The surface covered by this nanobody runs across a helix and its adjoining loop, a strand, and the C-terminal tail of a DUF3489 domain-containing protein from Rhodobacterales. All structures and outcomes described here are computed predictions, with no binding measurement behind them.

Target sequence: MAISTQKRAPRSNAGAGGRITKKDQLIKLLGQKNGADIKAISDKFGWQLHSTRAALSGLRKAGYELDTQKLEGKPARYTILSIPPLAEVQLDAA

Starting nanobody: DVQLVESGGGLVQPGGSLRLSCAASESSFSRYFVAWYRQGPGEQRELVAVITVNDKIRYADSVKGRFTISRDNAKNMVYLLMSNLRPEDTAVYYCNRLFFEPWGQGTQVTVSS

Numbering is sequential along each chain and follows no antibody scheme. Initially, CDR1 meets the target loop at G31–K33, CDR2 and framework residue L47 follow the tail, and CDR3 lies against the helix at D24–K28. Each mutant is made from, and compared with, the working design, the best-scoring sequence so far.

The first mutant combines F33→Y and F100→W. In CDR1, F33 rests against target G31, I80 and I83, while F100 in CDR3 contacts target K28. Predicted affinity falls sharply, and no reliable complex is modelled. Either enlarged ring may fit poorly, but their effects cannot be separated.

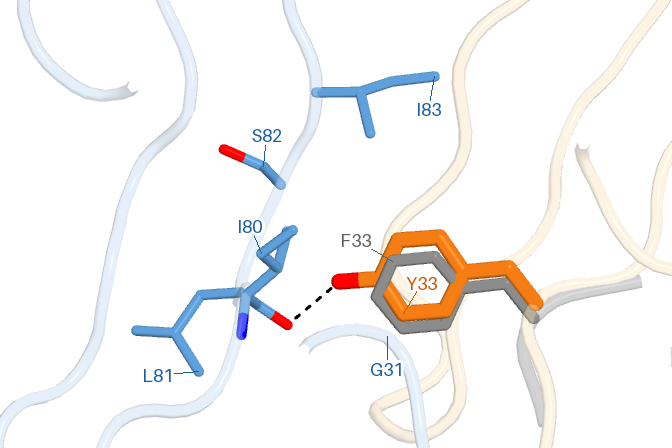
F33→Y beside target G31 and I80–I83, with the old side chain gray, the new one orange and target residues blue. Throughout, dashed lines are the polar contacts of just the one model drawn; the description keeps to bonds found in a majority of the models.

R31→L, Y59→T and L98→Y alter all three CDRs. R31 shares a backbone hydrogen bond with target K33, Y59 grazes target L86, and L98 grazes target I27 and K28. The mutant scores below the working design. L31 adds packing against K33 and Y98 against target I27 and I83, while T59 remains peripheral. Binder L47 loses target V89, which may offset these gains.

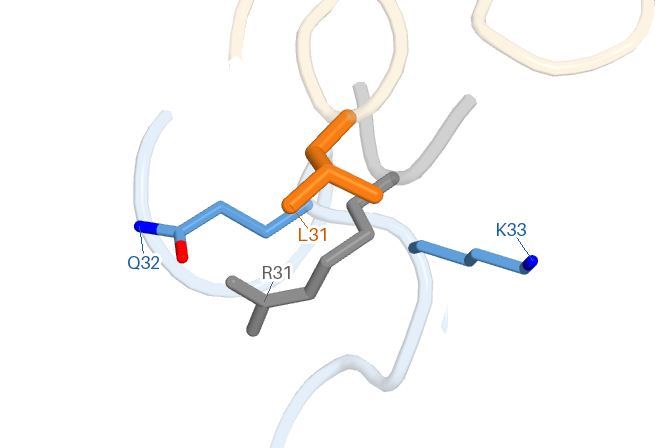
R31→L beside target Q32 and K33.

R58→K changes a CDR2 arginine that hydrogen-bonds to the target I83 backbone and lies along I83–L86. Predicted affinity is essentially unchanged, and R58 stays. Lysine preserves the bond and the I83 and L86 contacts, suggesting that those with the intervening prolines are dispensable.

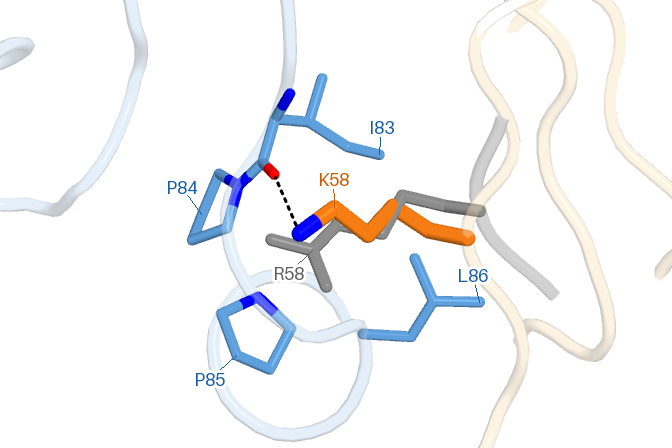
R58→K along target I83–L86.

R31→D reverses the charge of the CDR1 residue whose backbone pairs with target K33. The edit is predicted to improve binding and is carried forward. D31 retains the backbone bond and also lies against K33. A negative side chain probably suits the neighboring lysine better than a positive one, although no salt bridge is modelled.

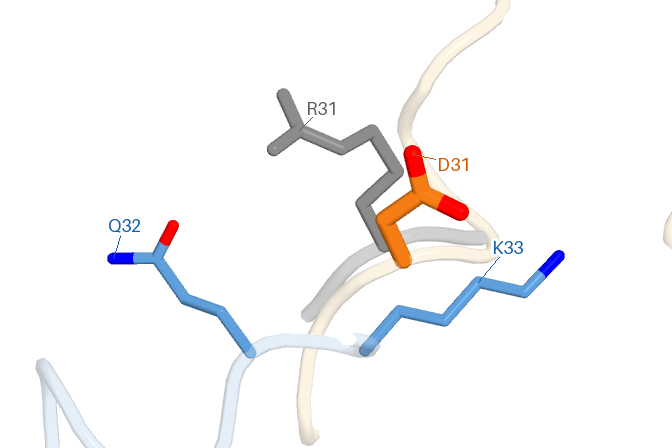
R31→D beside target Q32 and K33.

L98→I moves the branch point of a CDR3 side chain in light contact with target I27 and K28. It is computed to be unfavorable. I98 brushes only K28, and binder L47 loses a backbone hydrogen bond to target Q90. Branching near the backbone may sit poorly in this arrangement of the complex.

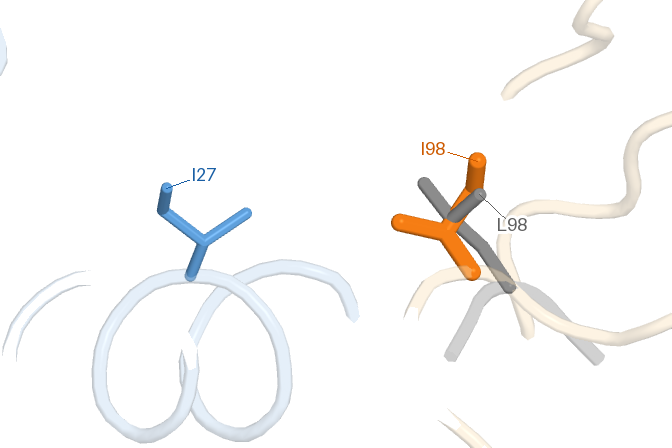
L98→I near target I27.

The next mutant joins N54→A, L98→I and F99→Y. N54 in CDR2 skims target L81, L98 skims the helix, and F99 contacts target I20, D24, I27, K28 and V89. Predicted affinity rises, and all three edits enter the working design. The binder shifts, with A54 settling against L81 and I98 against target L91. Y99 keeps the helix contacts, trades V89 for target L91 and D92, and gains a hydrogen bond to D24 and a backbone hydrogen bond with K28. In the framework, Y37 engages target L91–A93 as L47 releases V89 and Q90. Tyrosine plausibly helps by adding a polar group to a well-placed ring, but no edit can be credited individually.

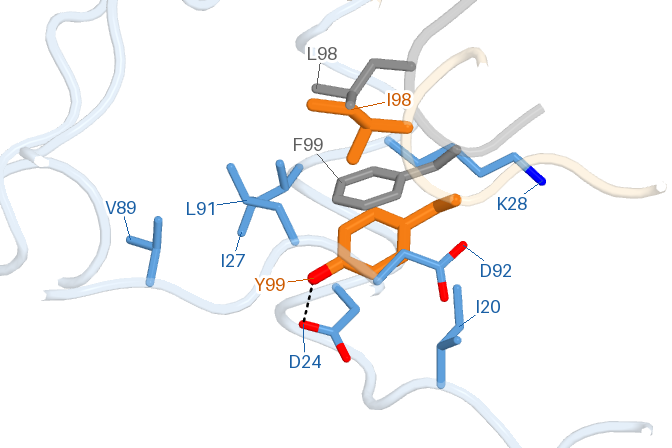
F99→Y and L98→I among target I20, D24, I27, K28, V89, L91 and D92.

K56→R replaces a CDR2 lysine resting on target S82. The mutant is inferior by the score. R56 forms a salt bridge with target E65, but binder Y37, R45 and V53 lose interactions with target A93, A94 and K33, respectively. Those losses may outweigh the new charge pair.

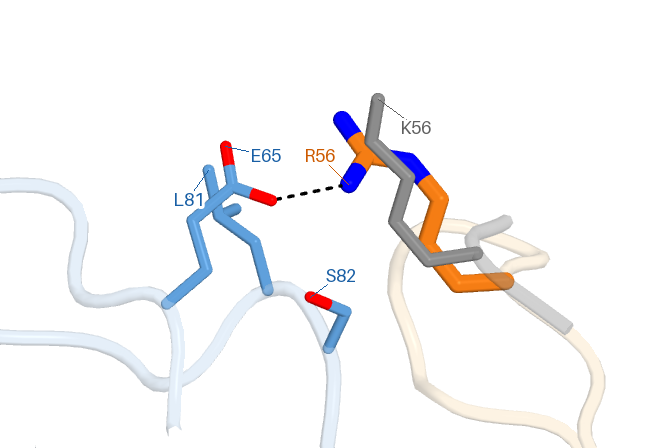
K56→R near target E65, L81 and S82.

V53→S and A54→I alter adjacent CDR2 residues that contact target K33 and L81, respectively. Together they are predicted to impair binding severely. S53 only skims the target loop, and although I54 still meets L81, binder T52 and K56 lose their hold on the strand. Lost valine packing, crowding at position 54, or both could be responsible.

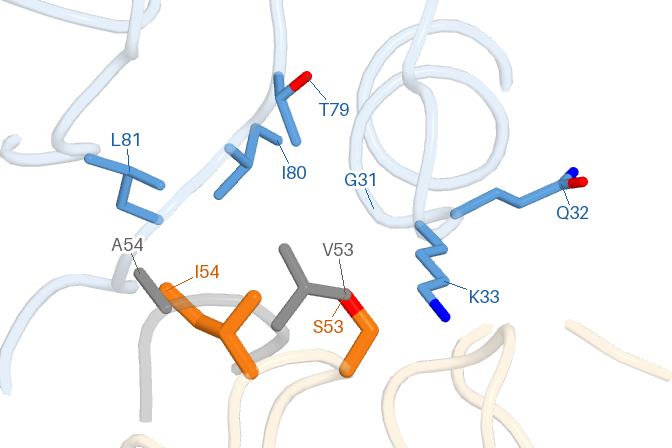
V53→S and A54→I with target G31–K33 and T79–L81.

F33→I removes the CDR1 ring that touches target G31, I80 and I83. The mutant scores about level with the working design, which keeps F33. Isoleucine reaches only G31, and framework Y37 and Q44 lose tail contacts. The contacts do not explain why this costs so little.

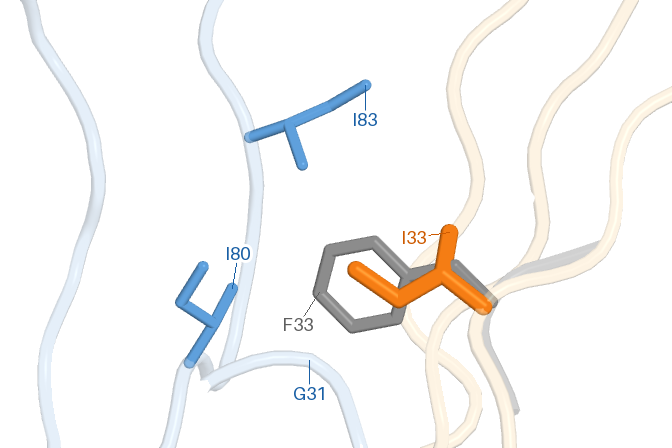
F33→I beside target G31, I80 and I83.

Y99→H changes the CDR3 residue that bonds to target D24 and K28 and spans from I20 and the helix to L91 and D92. Predicted affinity falls steeply. Histidine touches only D24 and I27, without the hydrogen bonds, and is probably too small to bridge helix and tail.

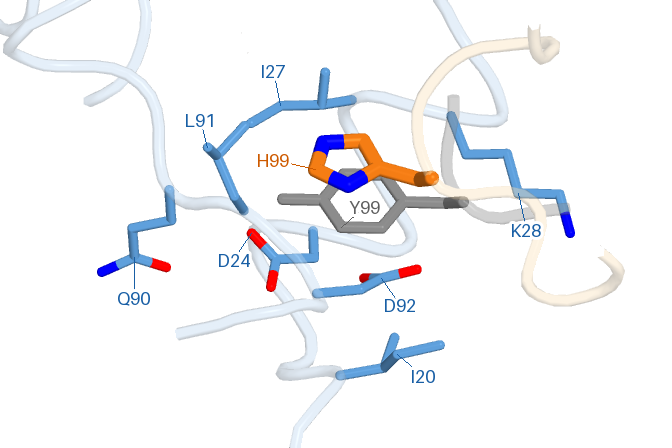
Y99→H among target I20, D24, I27, K28 and Q90–D92.

R58→F puts an aromatic ring where arginine follows target I83–L86 and bonds to the I83 backbone. The edit is computed to be highly unfavorable, and the binder can no longer be placed with confidence. A rigid ring may be unable to follow this stretch as a flexible chain does.

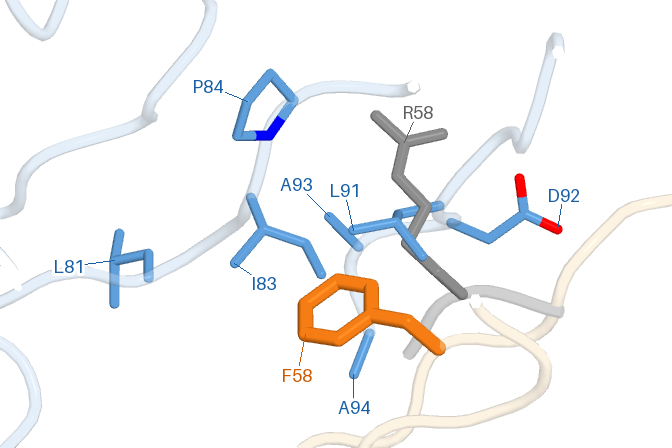
R58→F with target L81, I83, P84 and L91–A94.

D31→A, A54→L and I98→M change the residues contacting target K33, L81 and L91, respectively. This mutant scores far below the working design. A31 keeps only the backbone bond, L54 still meets L81, and M98 leaves L91. The binder moves and its Y37 disengages from the tail, a plausible cost that cannot be assigned to one edit.

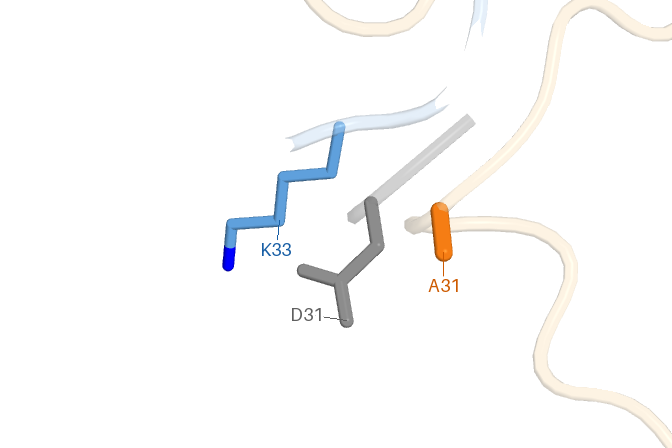
D31→A beside target K33.

F29→L is paired with K56→R. F29 in CDR1 has no persistent target contact, and K56 rests on target S82. The pair is superior by the score, and both edits are kept. R56 forms the salt bridge to target E65 and contacts L81 and S82, while framework W103 gains target D92. Since K56→R alone is unfavorable in the same background, F29→L makes the difference. L29 has no steady contact either, so it presumably acts indirectly, perhaps through the shape of CDR1.

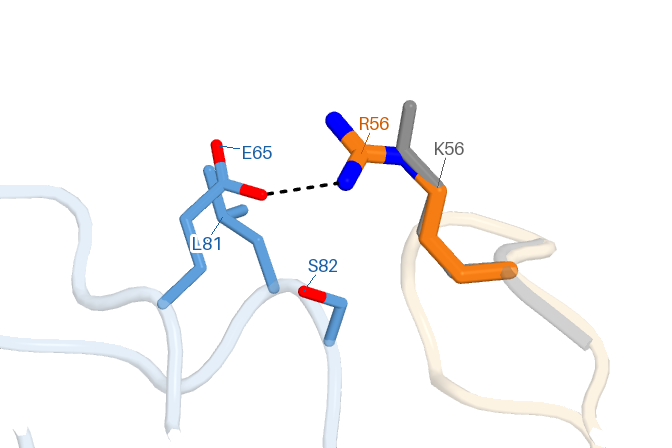
K56→R with target E65, L81 and S82.

In CDR2, V50→S and T52→N replace a valine lying against target I83 and L86 and a threonine bonded to the target L81 backbone. Predicted affinity falls markedly. In a shifted complex, S50 has no lasting contact, N52 bonds to the target I80 backbone instead, and framework Y37 and Q44 lose tail interactions. New contacts from binder F33 and L47 apparently cannot compensate, and lost nonpolar packing at position 50 may contribute.

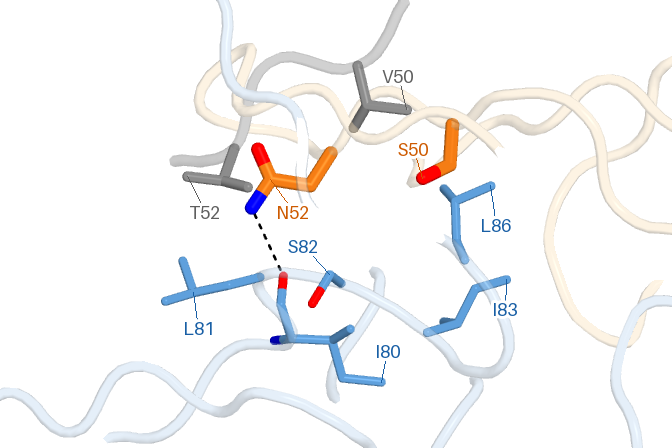
V50→S and T52→N near target I80–I83 and L86.

R58→E reverses the charge of the side chain that runs along target I83–L86 and bonds to its backbone. The computed effect is about neutral, and R58 is retained. Glutamate loses the bond but still contacts I83, P84 and L86. As with lysine, a long, flexible chain seems to matter more than its charge.

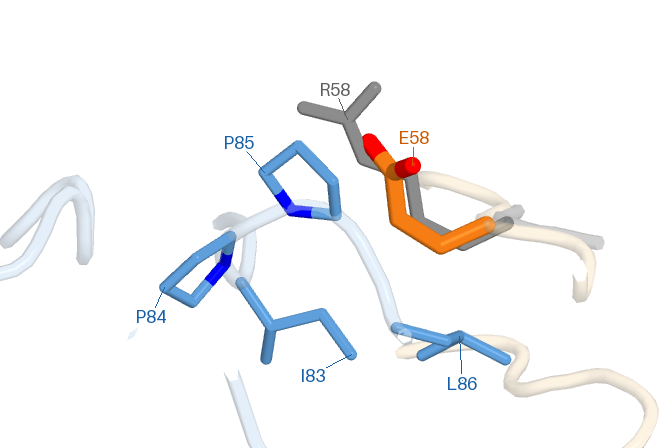
R58→E along target I83–L86.

V53→N, R58→I and Y99→N come together. V53 contacts target Q32 and K33, R58 follows target I83–L86, and Y99 links helix and tail. The combination is far inferior by the score and yields no dependable complex. Disturbing several contact patches at once is the likely cause.

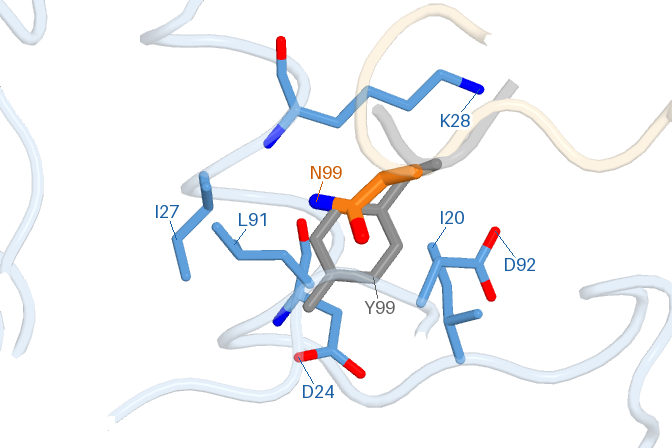
Y99→N, overlaid on the working design's pose, with target I20, D24, I27, K28, L91 and D92.

I98→E and Y99→Q replace the CDR3 residues that share target L91, with Y99 also bonded to the helix. They are predicted to impair binding greatly, and the binder's placement is uncertain. Losing the ring and setting a charge beside a target leucine could each contribute.

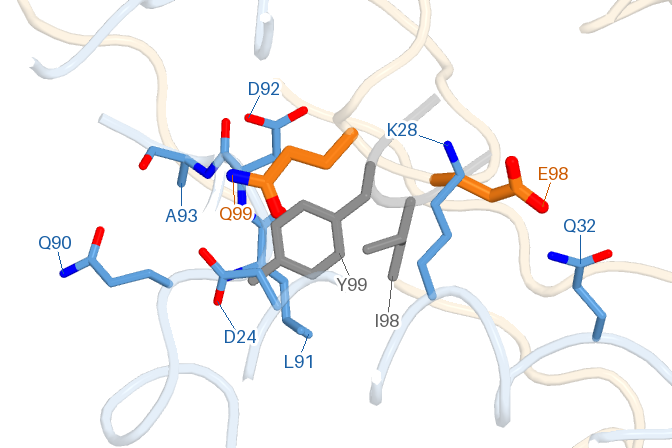
I98→E and Y99→Q, overlaid on the working design's pose, with target D24, K28, Q32 and Q90–A93.

A54→T, R56→S and R58→P alter CDR2, where A54 touches target L81, R56 pairs with target E65, and R58 bonds to target I83. The mutant scores far below the working design. T54 gains a hydrogen bond to the L81 backbone, but the salt bridge and the I83 bond disappear, as do framework contacts with target A93 and A94. These losses probably outweigh new backbone bonds from binder F33 and Y99, and proline may also strain the binder's backbone.

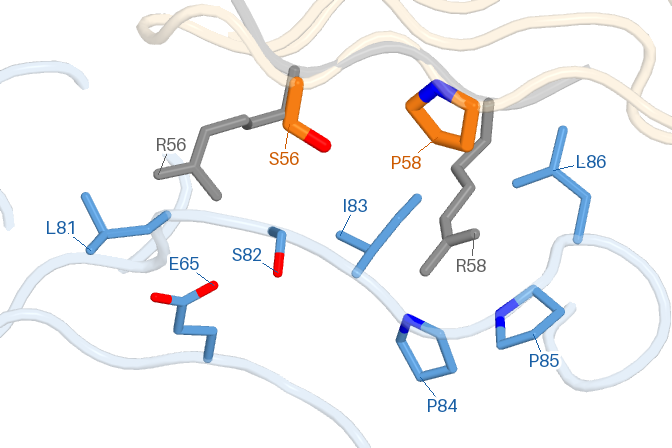
R56→S and R58→P with target E65 and L81–L86.

Y99→N alone shortens the side chain that contacts target I20, D24, I27, K28, L91 and D92. It is computed to be strongly unfavorable. Asparagine bonds to the D24 backbone and touches K28, but the binder shifts and framework Y37 and Q44 lose tail interactions. A hydrogen bond seemingly cannot substitute for the reach of a large ring.

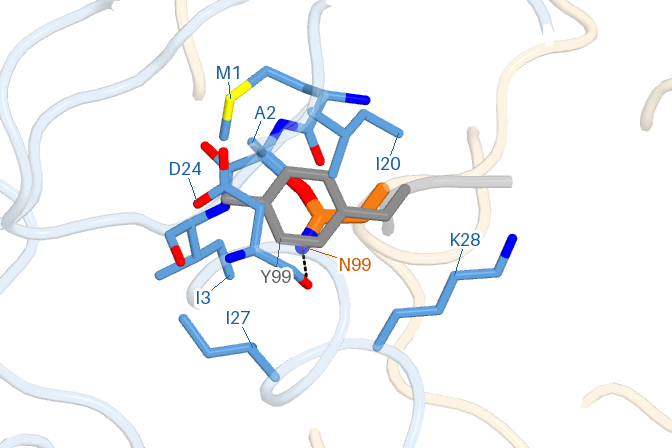
Y99→N with target M1–I3, I20, D24, I27 and K28.

The best design overall carries F29→L, R31→D, N54→A, K56→R, L98→I and F99→Y. It scores far above the starting nanobody, and its interface is predicted with confidence.

Final nanobody: DVQLVESGGGLVQPGGSLRLSCAASESSLSDYFVAWYRQGPGEQRELVAVITVADRIRYADSVKGRFTISRDNAKNMVYLLMSNLRPEDTAVYYCNRIYFEPWGQGTQVTVSS

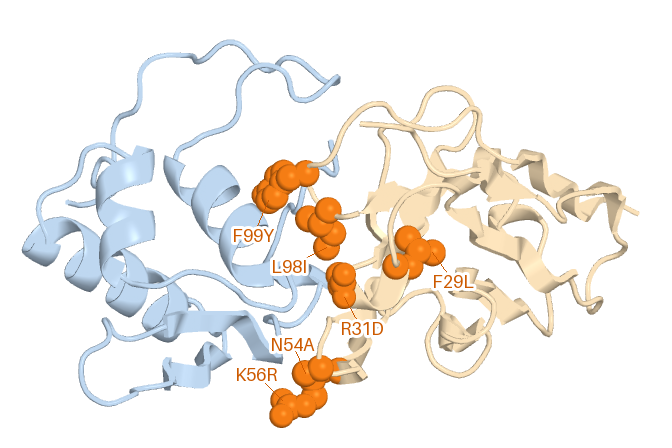
The final complex, with the target pale blue, the binder pale orange and side chains that differ from the start as orange spheres.

Against this target, the predictions most clearly favor a large aromatic residue at binder position 99, where tyrosine bonds to target D24 and bridges helix and tail. Histidine and asparagine are each strongly disfavored there. The neighboring I98 contacts target L91, but is favorable only as part of the set with A54 and Y99. In CDR1, aspartate is preferred to arginine at 31, facing target K33, and position 33 accepts phenylalanine or isoleucine.

In CDR2, the favored pattern is nonpolar V50 and V53, T52 bonded to the target L81 backbone, and a small residue at 54, although these preferences rest on combined edits. Position 58 accepts long, flexible side chains of either charge, whereas phenylalanine is best avoided. R56 pairs with target E65, but improves predicted binding only alongside L29. Framework Y37, Q44, R45, L47 and W103 hold the target's tail, and many low-scoring mutants loosen that hold, so a new local contact is best weighed against what the rest of the modelled interface loses.